The target is a guanylate cyclase domain-containing protein from the Terrabacteria group.

Target sequence: MQTELPTGTVTFLFTDVEESTRLLAELGTAEYAEALQGHRVVIRAALATHGGSEVDTQGDAFFCAFASARAAVACAETVQSSLAAGPIRVRIGIHTGEALVVDHHYVGID

Starting antibody Fv, numbered sequentially along each chain: VH: DVQLQESGPSLVKPSQTLSLTCSVTGDSISSDAWSWIRKFPGNRLEYMGYVNESGGAYYNPSLKSRISITRDTSKNQYYLDLNSVTTEDTATYYCANLKLSYWGQGTLVTVSA VL: DIVLTQSPATLSVTPGNSVSLSCRASQSLTIYFHWYQQKSHESPRLLIKYAKKLESGIPSRFRGRGRGTRFRLSINSVETEDFGMYFCQQNLISPWTFGGGTKLEIK

A model of the two together, with the target as the first chain:
């Protein structure tokens, strides 16, 4: 999604994979990598559907921004329902705060 | 272990609501999510939706305006309601768990005037 | 929607011979891909989950291969109880979809 990052009052959505060490041990390296790629597909599709921006992705964690808390919550629900049948489960946190964008990065919000 | 059994009418008239029950034995329905799937004449399978462990439901977008999946944990049953049916809804309906590893026997529902 | 295209539509085989069935996806599924068998007058039965993992109770003559967009199901030394329909299924992107099926029949 080629969207500019929202500014002002922004709602952030964070994800990370639950029990990633255990899943890697159970599935093995090749299968875990494929499962993890599938979960990224799910999250990115949900962002596109709900108008979210992918701010950063490191390993198995996503950091996303929304202009609306309602959109962020709807996105979280879509992610959880889409992943329900698969091997990867995620924790999702949502936080609303004031944010500025400088050099394509948020300042003042962690 | 886990067994699923569909029940309900085999004949429904157009414009009516198709209502089916899935009875689950061998496990509590609170411990999993539960699906409805249908198979049309000609062997086409369609995933309809599921109800999760908290009672939230998720539906195939093609059915979202007409479908309701609910549950009753005290009876260990979950339900399909499909509103405003047409002859195109004639199919064999299956209940199954979310990961589709346990299936009911299926029940044929014919929609005919 | 993700389209799963199964081939061939019908496969005739003499018991004892080996066969292979194909399923192609319209986009990458990674390993969010499964195989089911449905015999006449029975409900579907899960055979293989996550492309390659044999479900408990399924004979070892069944084997799944593939990832991404191309998947195969092999049956070594087909037995008479193996005749019926085989369906592939994806659960990566909603709505979750099935292939059109391959009928395995006696030659």
């Amino acid at each position: 999604m080629q969207t500019e990052l929202p500014t002002g009052t922004v709602t952030f959505l964070f994800t990370d994979v639950e029990e990633s060490t255990r899943l890697l041990a159970e599935l093995g390296t090749a299968e875990y990598a494929e499962a993890l790629q599938g979960h990224r597909v799910v999250i990115r599709a949900a962002l596109a559907t709900h108008g979210g921006s992918e701010v950063d992705t490191q390993g198995d964690a996503f950091f996303c921004a929304f202009a609306s808390a309602r959109a962020a919550v709807a996105c979280a629900e879509t992610v959880q329902s889409s992943l329900a049948a698969g091997p990867i489960r995620v924790r999702i946190g949502i936080h609303t705060g004031e944010a500025l964008v400088v050099d394509h990065h948020y300042v003042g919000i962690d | 272990d886990v067994q699923l059994q569909e029940s309900g009418p085999s004949l429904v008239k157009p414009s009516q609501t198709l209502s089916l029950t899935c009875s689950v034995t061998g496990d509590s329905i609170s411990s999993d999510a539960w699906s409805w799937i249908r198979k049309f004449p000609g062997n086409r399978l369609e995933y309809m939706g599921y109800v999760n462990e908290s009672g939230g439901a998720y539906y195939n977008p093609s059915l979202k305006s007409r479908i309701s999946i609910t549950r009753d944990t005290s009876k260990n049953q979950y339900y399909l309601d499909l509103n405003s049916v047409t002859t195109e809804d004639t199919a064999t309906y299956y209940c199954a768990n979310l990961k589709l590893s346990y299936w009911g026997q299926g029940t044929l529902v014919t929609v005919s005037a | 929607d993700i389209v799963l295209t199964q081939s061939p539509a019908t496969l005739s085989v003499t018991p004892g011979n080996s066969v292979s069935l194909s399923c192609r996806a319209s986009q990458s599924l990674t390993i969010y891909f499964h195989w089911y068998q449905q015999k006449s007058h029975e409900s579907p039965r899960l055979l293989i989950k996550y492309a390659k993992k044999l479900e408990s109770g399924i004979p070892s003559r069944f084997r799944g291969r593939g990832r991404g967009t191309r998947f195969r199901l092999s049956i070594n030394s087909v037995e008479t109880e193996d005749f019926g329909m085989y369906f592939c299924q994806q659960n990566l992107i909603s709505p979750w979809t099935f292939g059109g099926g391959t009928k395995l029949e006696i030659k």

Every structure and every change in binding described here is a computer prediction, not a measurement.

What happens with light-chain Tyr32→Asp, in CDR-L1? Predicted affinity decreases sharply. The tyrosine hydrogen-bonds to the backbone of target Ala35 and lies against Ala35, Gly38, Gly86 and Pro87, spanning a helix and a loop. With aspartate, the complex cannot be modelled reliably. A short, charged side chain is probably a poor cover for this largely nonpolar patch, and tyrosine stays.

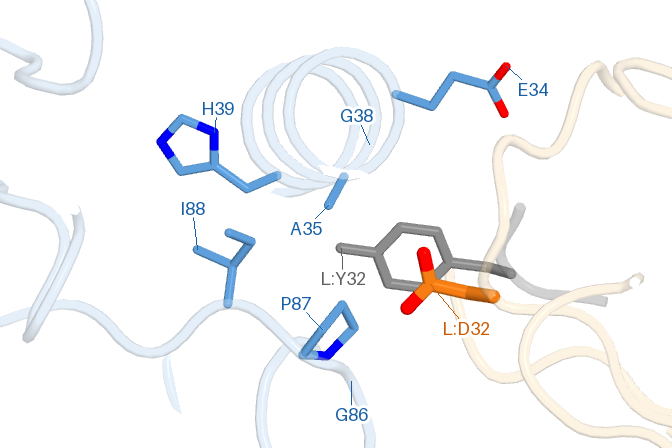
Light-chain Tyr32→Asp near target Ala35, Gly38, Gly86 and Pro87, with the old side chain gray, the new one orange and target residues blue. These views use one predicted model apiece and draw its polar contacts as dashes; a bond that most other predictions lack is treated as absent in the text.

How does CDR-H3 respond to heavy-chain Leu98→Arg together with Lys99→Asn? The design ranks far lower, and both substitutions are dropped. Leu98 rests on target Ala84 and Ala85, and Lys99 on Ala85, while the variant has no dependable binding position. Arginine's charge may be unwelcome against these methyl groups, but either substitution could be responsible.

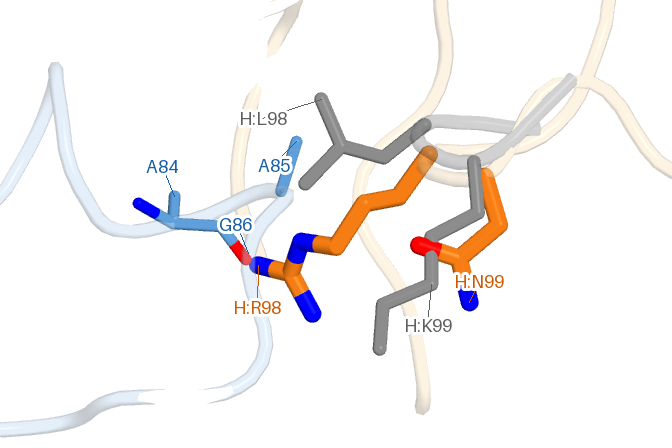
Heavy-chain Leu98→Arg and Lys99→Asn, laid onto the earlier design's pose beside target Ala84, Ala85 and Gly86.

What about light-chain Ile31→Asn, in CDR-L1? Predicted affinity is essentially unchanged, so isoleucine remains. It touches target Glu34 and Ala35, whereas asparagine hydrogen-bonds with Glu31, Glu34 and Ala35, mostly through backbone atoms. Meanwhile light-chain Thr30 loses its bond to the Glu34 backbone. New hydrogen bonds need not bring a net gain, since polar groups must give up water to form them.

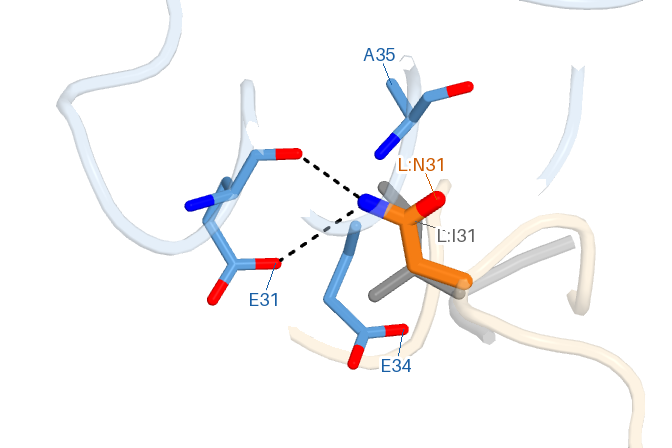
Light-chain Ile31→Asn beside target Glu31, Glu34 and Ala35.

Where does light-chain Tyr32→Ala leave the design? It is expected to be a much weaker binder and is set aside. Alanine removes both the ring that covers target Ala35, Gly38, Gly86 and Pro87 and the hydroxyl, and no credible complex emerges. Since alanine is uncharged, the trouble with aspartate probably includes the loss of tyrosine itself.

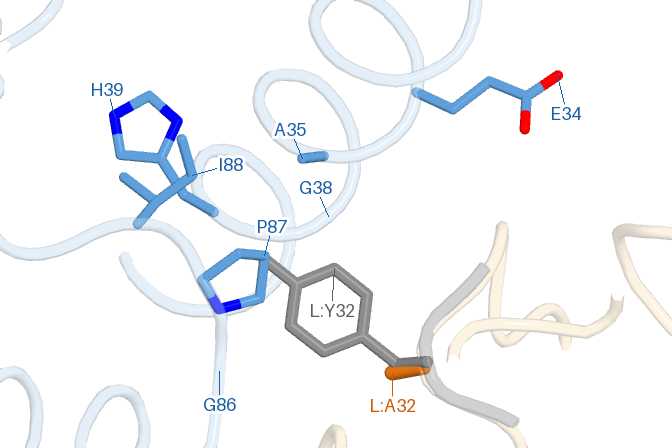
Light-chain Tyr32→Ala near target Ala35, Gly38, Gly86 and Pro87.

Does the isomer swap light-chain Ile31→Leu make a difference? The design ranks about level, and the starting sequence stands. Leucine keeps target Ala35 and trades Glu34 for Glu31. Light-chain Tyr50 gains contact with target Gly86, but heavy-chain Lys99 leaves Ala85, and heavy-chain Tyr50 and light-chain Thr30 lose hydrogen bonds. Position 31 appears to tolerate both polar and nonpolar residues.

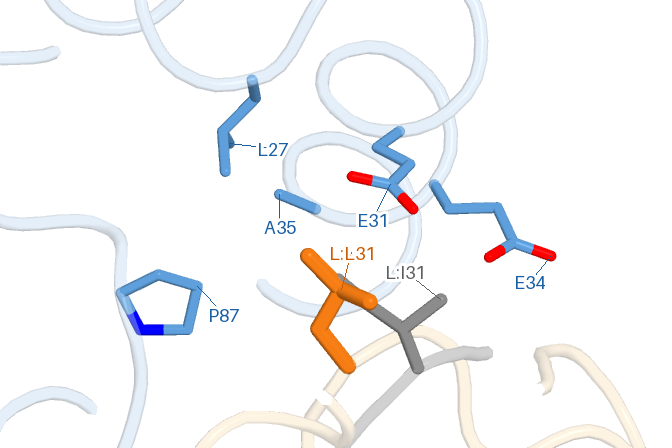
Light-chain Ile31→Leu beside target Glu31, Glu34 and Ala35.

What follows from heavy-chain Tyr58→Phe, in CDR-H2? The modelled interface holds steady, and the substitution is not adopted. Either ring leans on target Ser81, suggesting that the hydroxyl contributes little. Heavy-chain Lys99 and light-chain Tyr50 lose their contacts with target Ala85 at no evident cost.

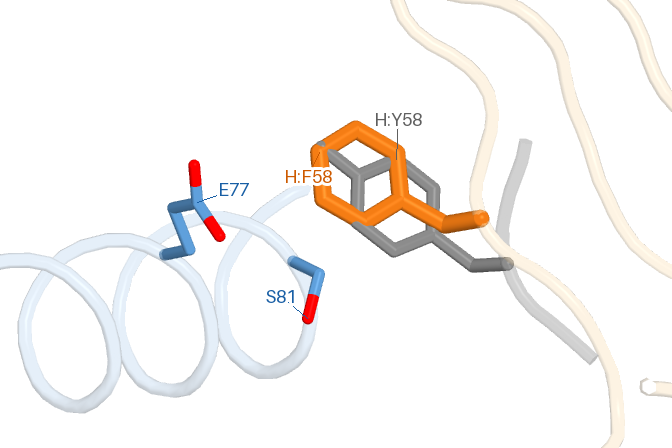
Heavy-chain Tyr58→Phe beside target Glu77 and Ser81.

How do heavy-chain Leu98→Val and light-chain Trp96→Tyr fare as a pair? Predicted affinity increases, making this the best design so far. Valine preserves leucine's contacts with target Ala84 and Ala85. In CDR-L3, tryptophan only touches Ala85, whereas tyrosine also meets Ser82 and hydrogen-bonds to the backbone of Ser81, Ser82, Ala84 and Ala85. A hydroxyl plausibly suits this helix end, where backbone groups lack their usual partners.

Elsewhere, heavy-chain Glu53 gains a salt bridge with target Arg89, and light-chain Asn91 replaces light-chain Tyr50 in bonding to the Ala85 backbone. Neither substitution can claim the gain alone, and both are carried forward.

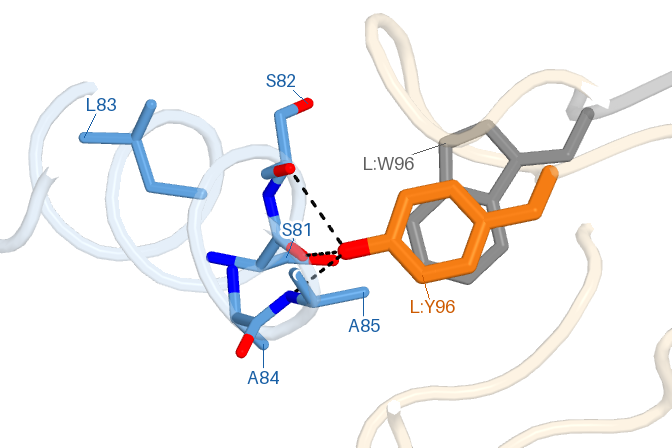
Light-chain Trp96→Tyr beside target Ser81, Ser82, Ala84 and Ala85.

In that new setting, what does light-chain Ile31→Thr do? The design ranks higher, and threonine joins the best design so far. Isoleucine by now contacts only target Glu34, which threonine merely grazes. Light-chain Tyr32 also loses target Gly86, and light-chain Asn91 its bond to Ala85. A small polar residue may sit more comfortably beside the acidic helix, but the contacts do not explain the gain.

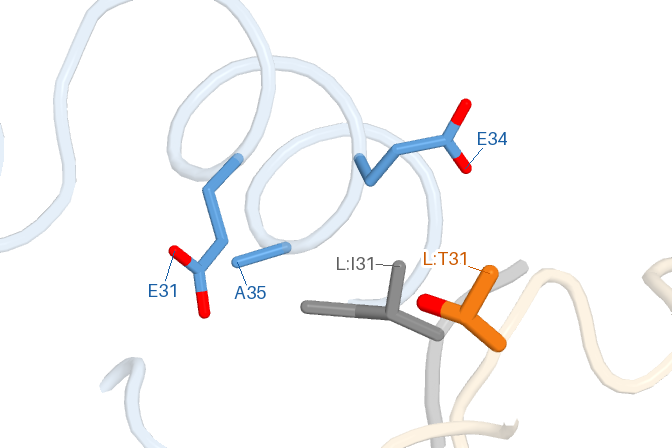
Light-chain Ile31→Thr beside target Glu31, Glu34 and Ala35.

What is the effect of heavy-chain Tyr50→Glu combined with light-chain Ile93→Ser? The modelled interface deteriorates badly, and neither is kept. The CDR-H2 tyrosine covers target Ser81 and Ala84 and bonds to the Ser81 backbone, while glutamate offers only a hydrogen bond to Ser81. In CDR-L3, serine gives up isoleucine's contact with target Val42, which light-chain Leu92 also loses. Nonpolar contact thus disappears in both places, and the blame cannot be divided.

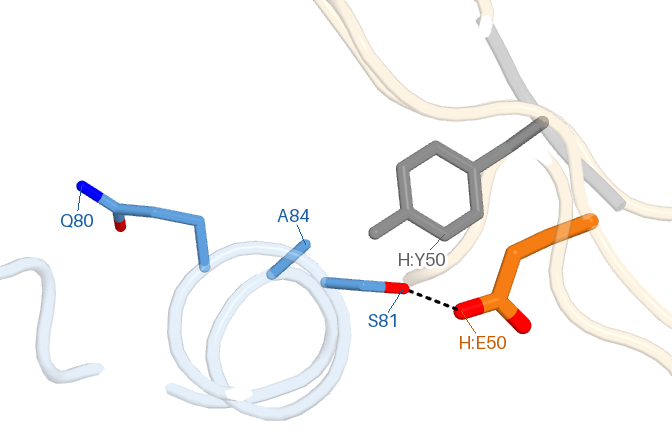
Heavy-chain Tyr50→Glu beside target Gln80, Ser81 and Ala84.

And the other chain's position 50, with light-chain Tyr50→Leu in CDR-L2? This is expected to be a weaker binder, so tyrosine stays. Its ring lies against target Pro87, a commonly favorable pairing, whereas leucine finds no lasting contact. Heavy-chain Lys99 also loses the hydrogen bonds it now makes to the backbone of target Ala85 and Gly86. Although light-chain Asn91 regains its bond to Ala85, the hold on this loop seems to loosen.

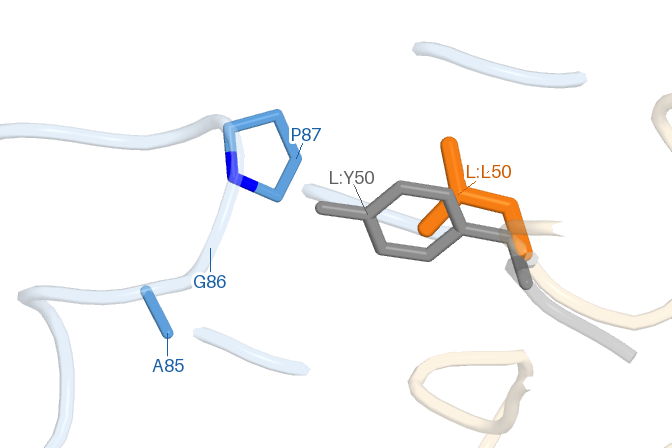
Light-chain Tyr50→Leu beside target Ala85, Gly86 and Pro87.

What comes of light-chain Tyr96→Arg? Predicted affinity decreases steeply, and the substitution is discarded. Tyrosine sits against target Ser82 and Ala85 and bonds to the surrounding backbone, but arginine yields no trustworthy model of the complex. Arginine can donate hydrogen bonds too, so the likelier problem is fitting a flexible, charged side chain where a flat, neutral ring sat.

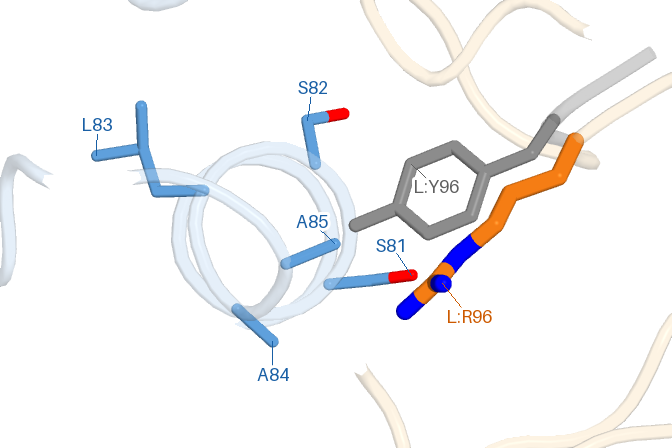
Light-chain Tyr96→Arg beside target Ser81, Ser82, Ala84 and Ala85.

Suppose light-chain Ser94→Thr is paired with light-chain Tyr96→Trp: what then? The ranking scarcely moves, and the pair is not carried forward. Threonine, like serine, touches target Ser81 and Ser82 and bonds to Ser82. Tryptophan keeps contact with Ser82 and Ala85 but loses tyrosine's hydrogen bonds. Either those bonds matter less than they appear to, or threonine offsets their loss. This step cannot tell us which.

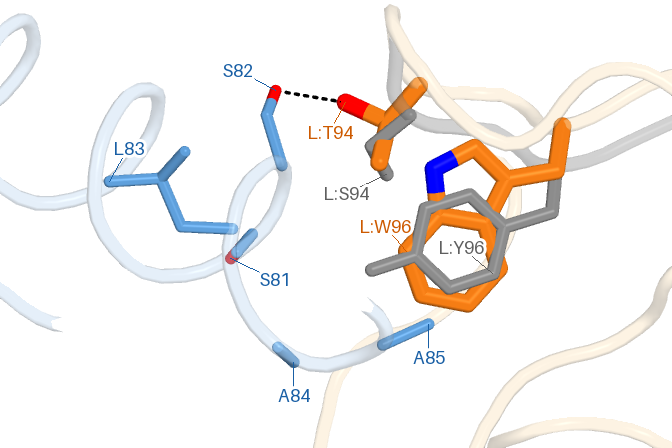
Light-chain Tyr96→Trp and Ser94→Thr beside target Ser81, Ser82, Ala84 and Ala85.

How does heavy-chain Tyr50→Asn fare on its own? It ranks far lower and is dropped. Asparagine sustains none of tyrosine's contacts with target Ser81 and Ala84. The antibody shifts on the target, with heavy-chain Tyr58 leaving Ser81 and heavy-chain Lys99 moving from Ala85 to Ala84. Together with the glutamate result, this suggests that the tyrosine helps seat the heavy chain.

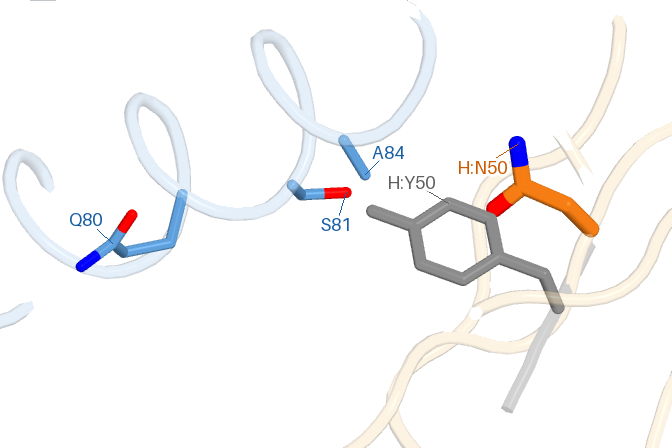
Heavy-chain Tyr50→Asn beside target Gln80, Ser81 and Ala84.

What does a larger ring do, in light-chain Tyr32→Trp? The modelled interface deteriorates, though less than with aspartate or alanine, and tyrosine is retained. Tryptophan keeps target Ala35, Gly38 and Pro87 and reaches His39, Leu83 and Gly86 as well, but loses the hydrogen bond to the Ala35 backbone. Wider contact apparently cannot replace tyrosine's combination of fit and hydroxyl.

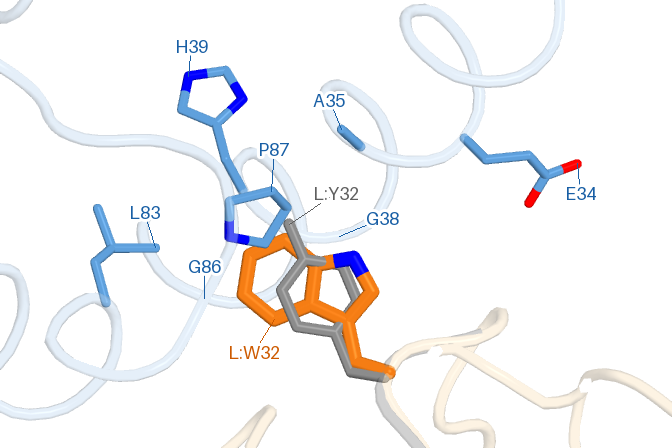
Light-chain Tyr32→Trp among target Ala35, Gly38, His39, Leu83, Gly86 and Pro87.

What about light-chain Ser94→Val, in CDR-L3? The variant is expected to be a stronger binder and becomes the best design so far. Valine touches target Ser81 and Ser82 as serine does, and the hydrogen bond to Ser82 survives because it uses the antibody's backbone. Some nearby contacts lapse, including light-chain Ile93 with target Val42 and the bond from light-chain Tyr96 to Ala84. Valine's branched, nonpolar side chain may fit the helix more snugly, though the contacts alone do not show why it gains.

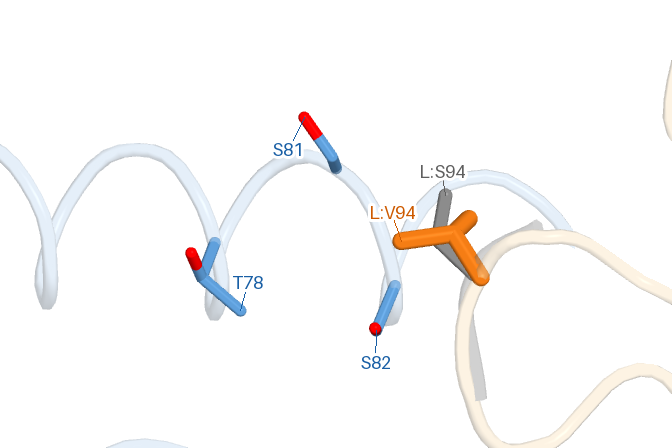
Light-chain Ser94→Val beside target Thr78, Ser81 and Ser82.

Does light-chain Lys53→Arg, in CDR-L2, change matters? Predicted affinity stays about the same, and lysine remains. Both side chains lie against target Glu31 and form a salt bridge with it, so either positive group seems to serve.

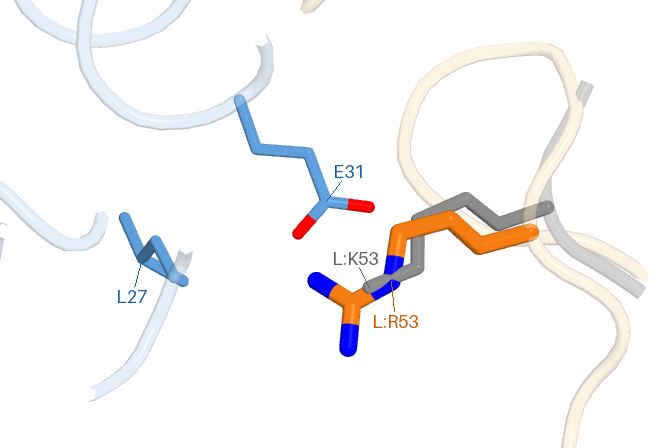
Light-chain Lys53→Arg beside target Leu27 and Glu31.

Where does light-chain Tyr32→Leu take us? The design ranks lower, and the substitution is left behind. Leucine touches only target Gly38, giving up Pro87, Ala35 and the backbone hydrogen bond. Light-chain Thr30 loses Gly38, and heavy-chain Lys99 comes close to the like charge of target Arg89. Nonpolar bulk probably preserves part of tyrosine's role, but leucine does not bridge helix and loop.

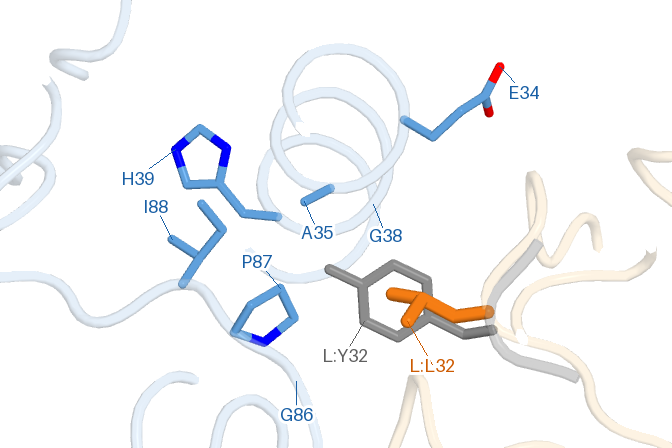
Light-chain Tyr32→Leu near target Ala35, Gly38, Gly86 and Pro87.

The best design overall carries heavy-chain Leu98→Val and light-chain Ile31→Thr, Ser94→Val and Trp96→Tyr. It ranks far higher than the start, and its interface is predicted with confidence.

Final sequence: VH: DVQLQESGPSLVKPSQTLSLTCSVTGDSISSDAWSWIRKFPGNRLEYMGYVNESGGAYYNPSLKSRISITRDTSKNQYYLDLNSVTTEDTATYYCANVKLSYWGQGTLVTVSA VL: DIVLTQSPATLSVTPGNSVSLSCRASQSLTTYFHWYQQKSHESPRLLIKYAKKLESGIPSRFRGRGRGTRFRLSINSVETEDFGMYFCQQNLIVPYTFGGGTKLEIK

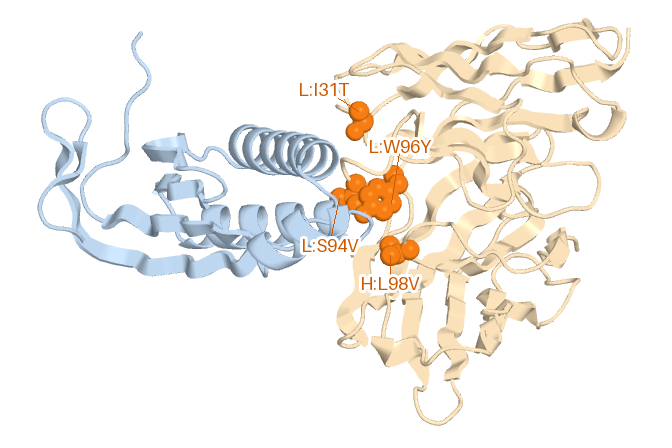
The whole final complex, with the target pale blue, the binder pale orange and side chains that differ from the start as orange spheres.

So what does this target want from a binder? The predictions favor aromatic rings laid over its small residues, with hydrogen bonds to its backbone. Tyrosine is preferred at light-chain 32, spanning target Ala35, Gly38 and Pro87, at light-chain 50, against Pro87, and at heavy-chain 50, over Ser81 and Ala84. Light-chain 96 favors a ring near Ser82 and Ala85, tyrosine in the best design, and heavy-chain 58 accepts tyrosine or phenylalanine.

Around these rings, the best model places compact valines at light-chain 94 and heavy-chain 98, light-chain Leu92 against target Val41 and Val42, and heavy-chain Lys99 along the Ala85 and Gly86 backbone. Light-chain 31 is tolerant, with threonine favored. Charged partners meet the target's charges: lysine or arginine at light-chain 53 for Glu31, light-chain Arg67 for Glu34, and heavy-chain Glu53 for Arg89.

The predictions argue against replacing the key rings with small, aliphatic or charged side chains, and against enlarging light-chain 32 to tryptophan. Extra contacts alone are no assurance of higher predicted affinity.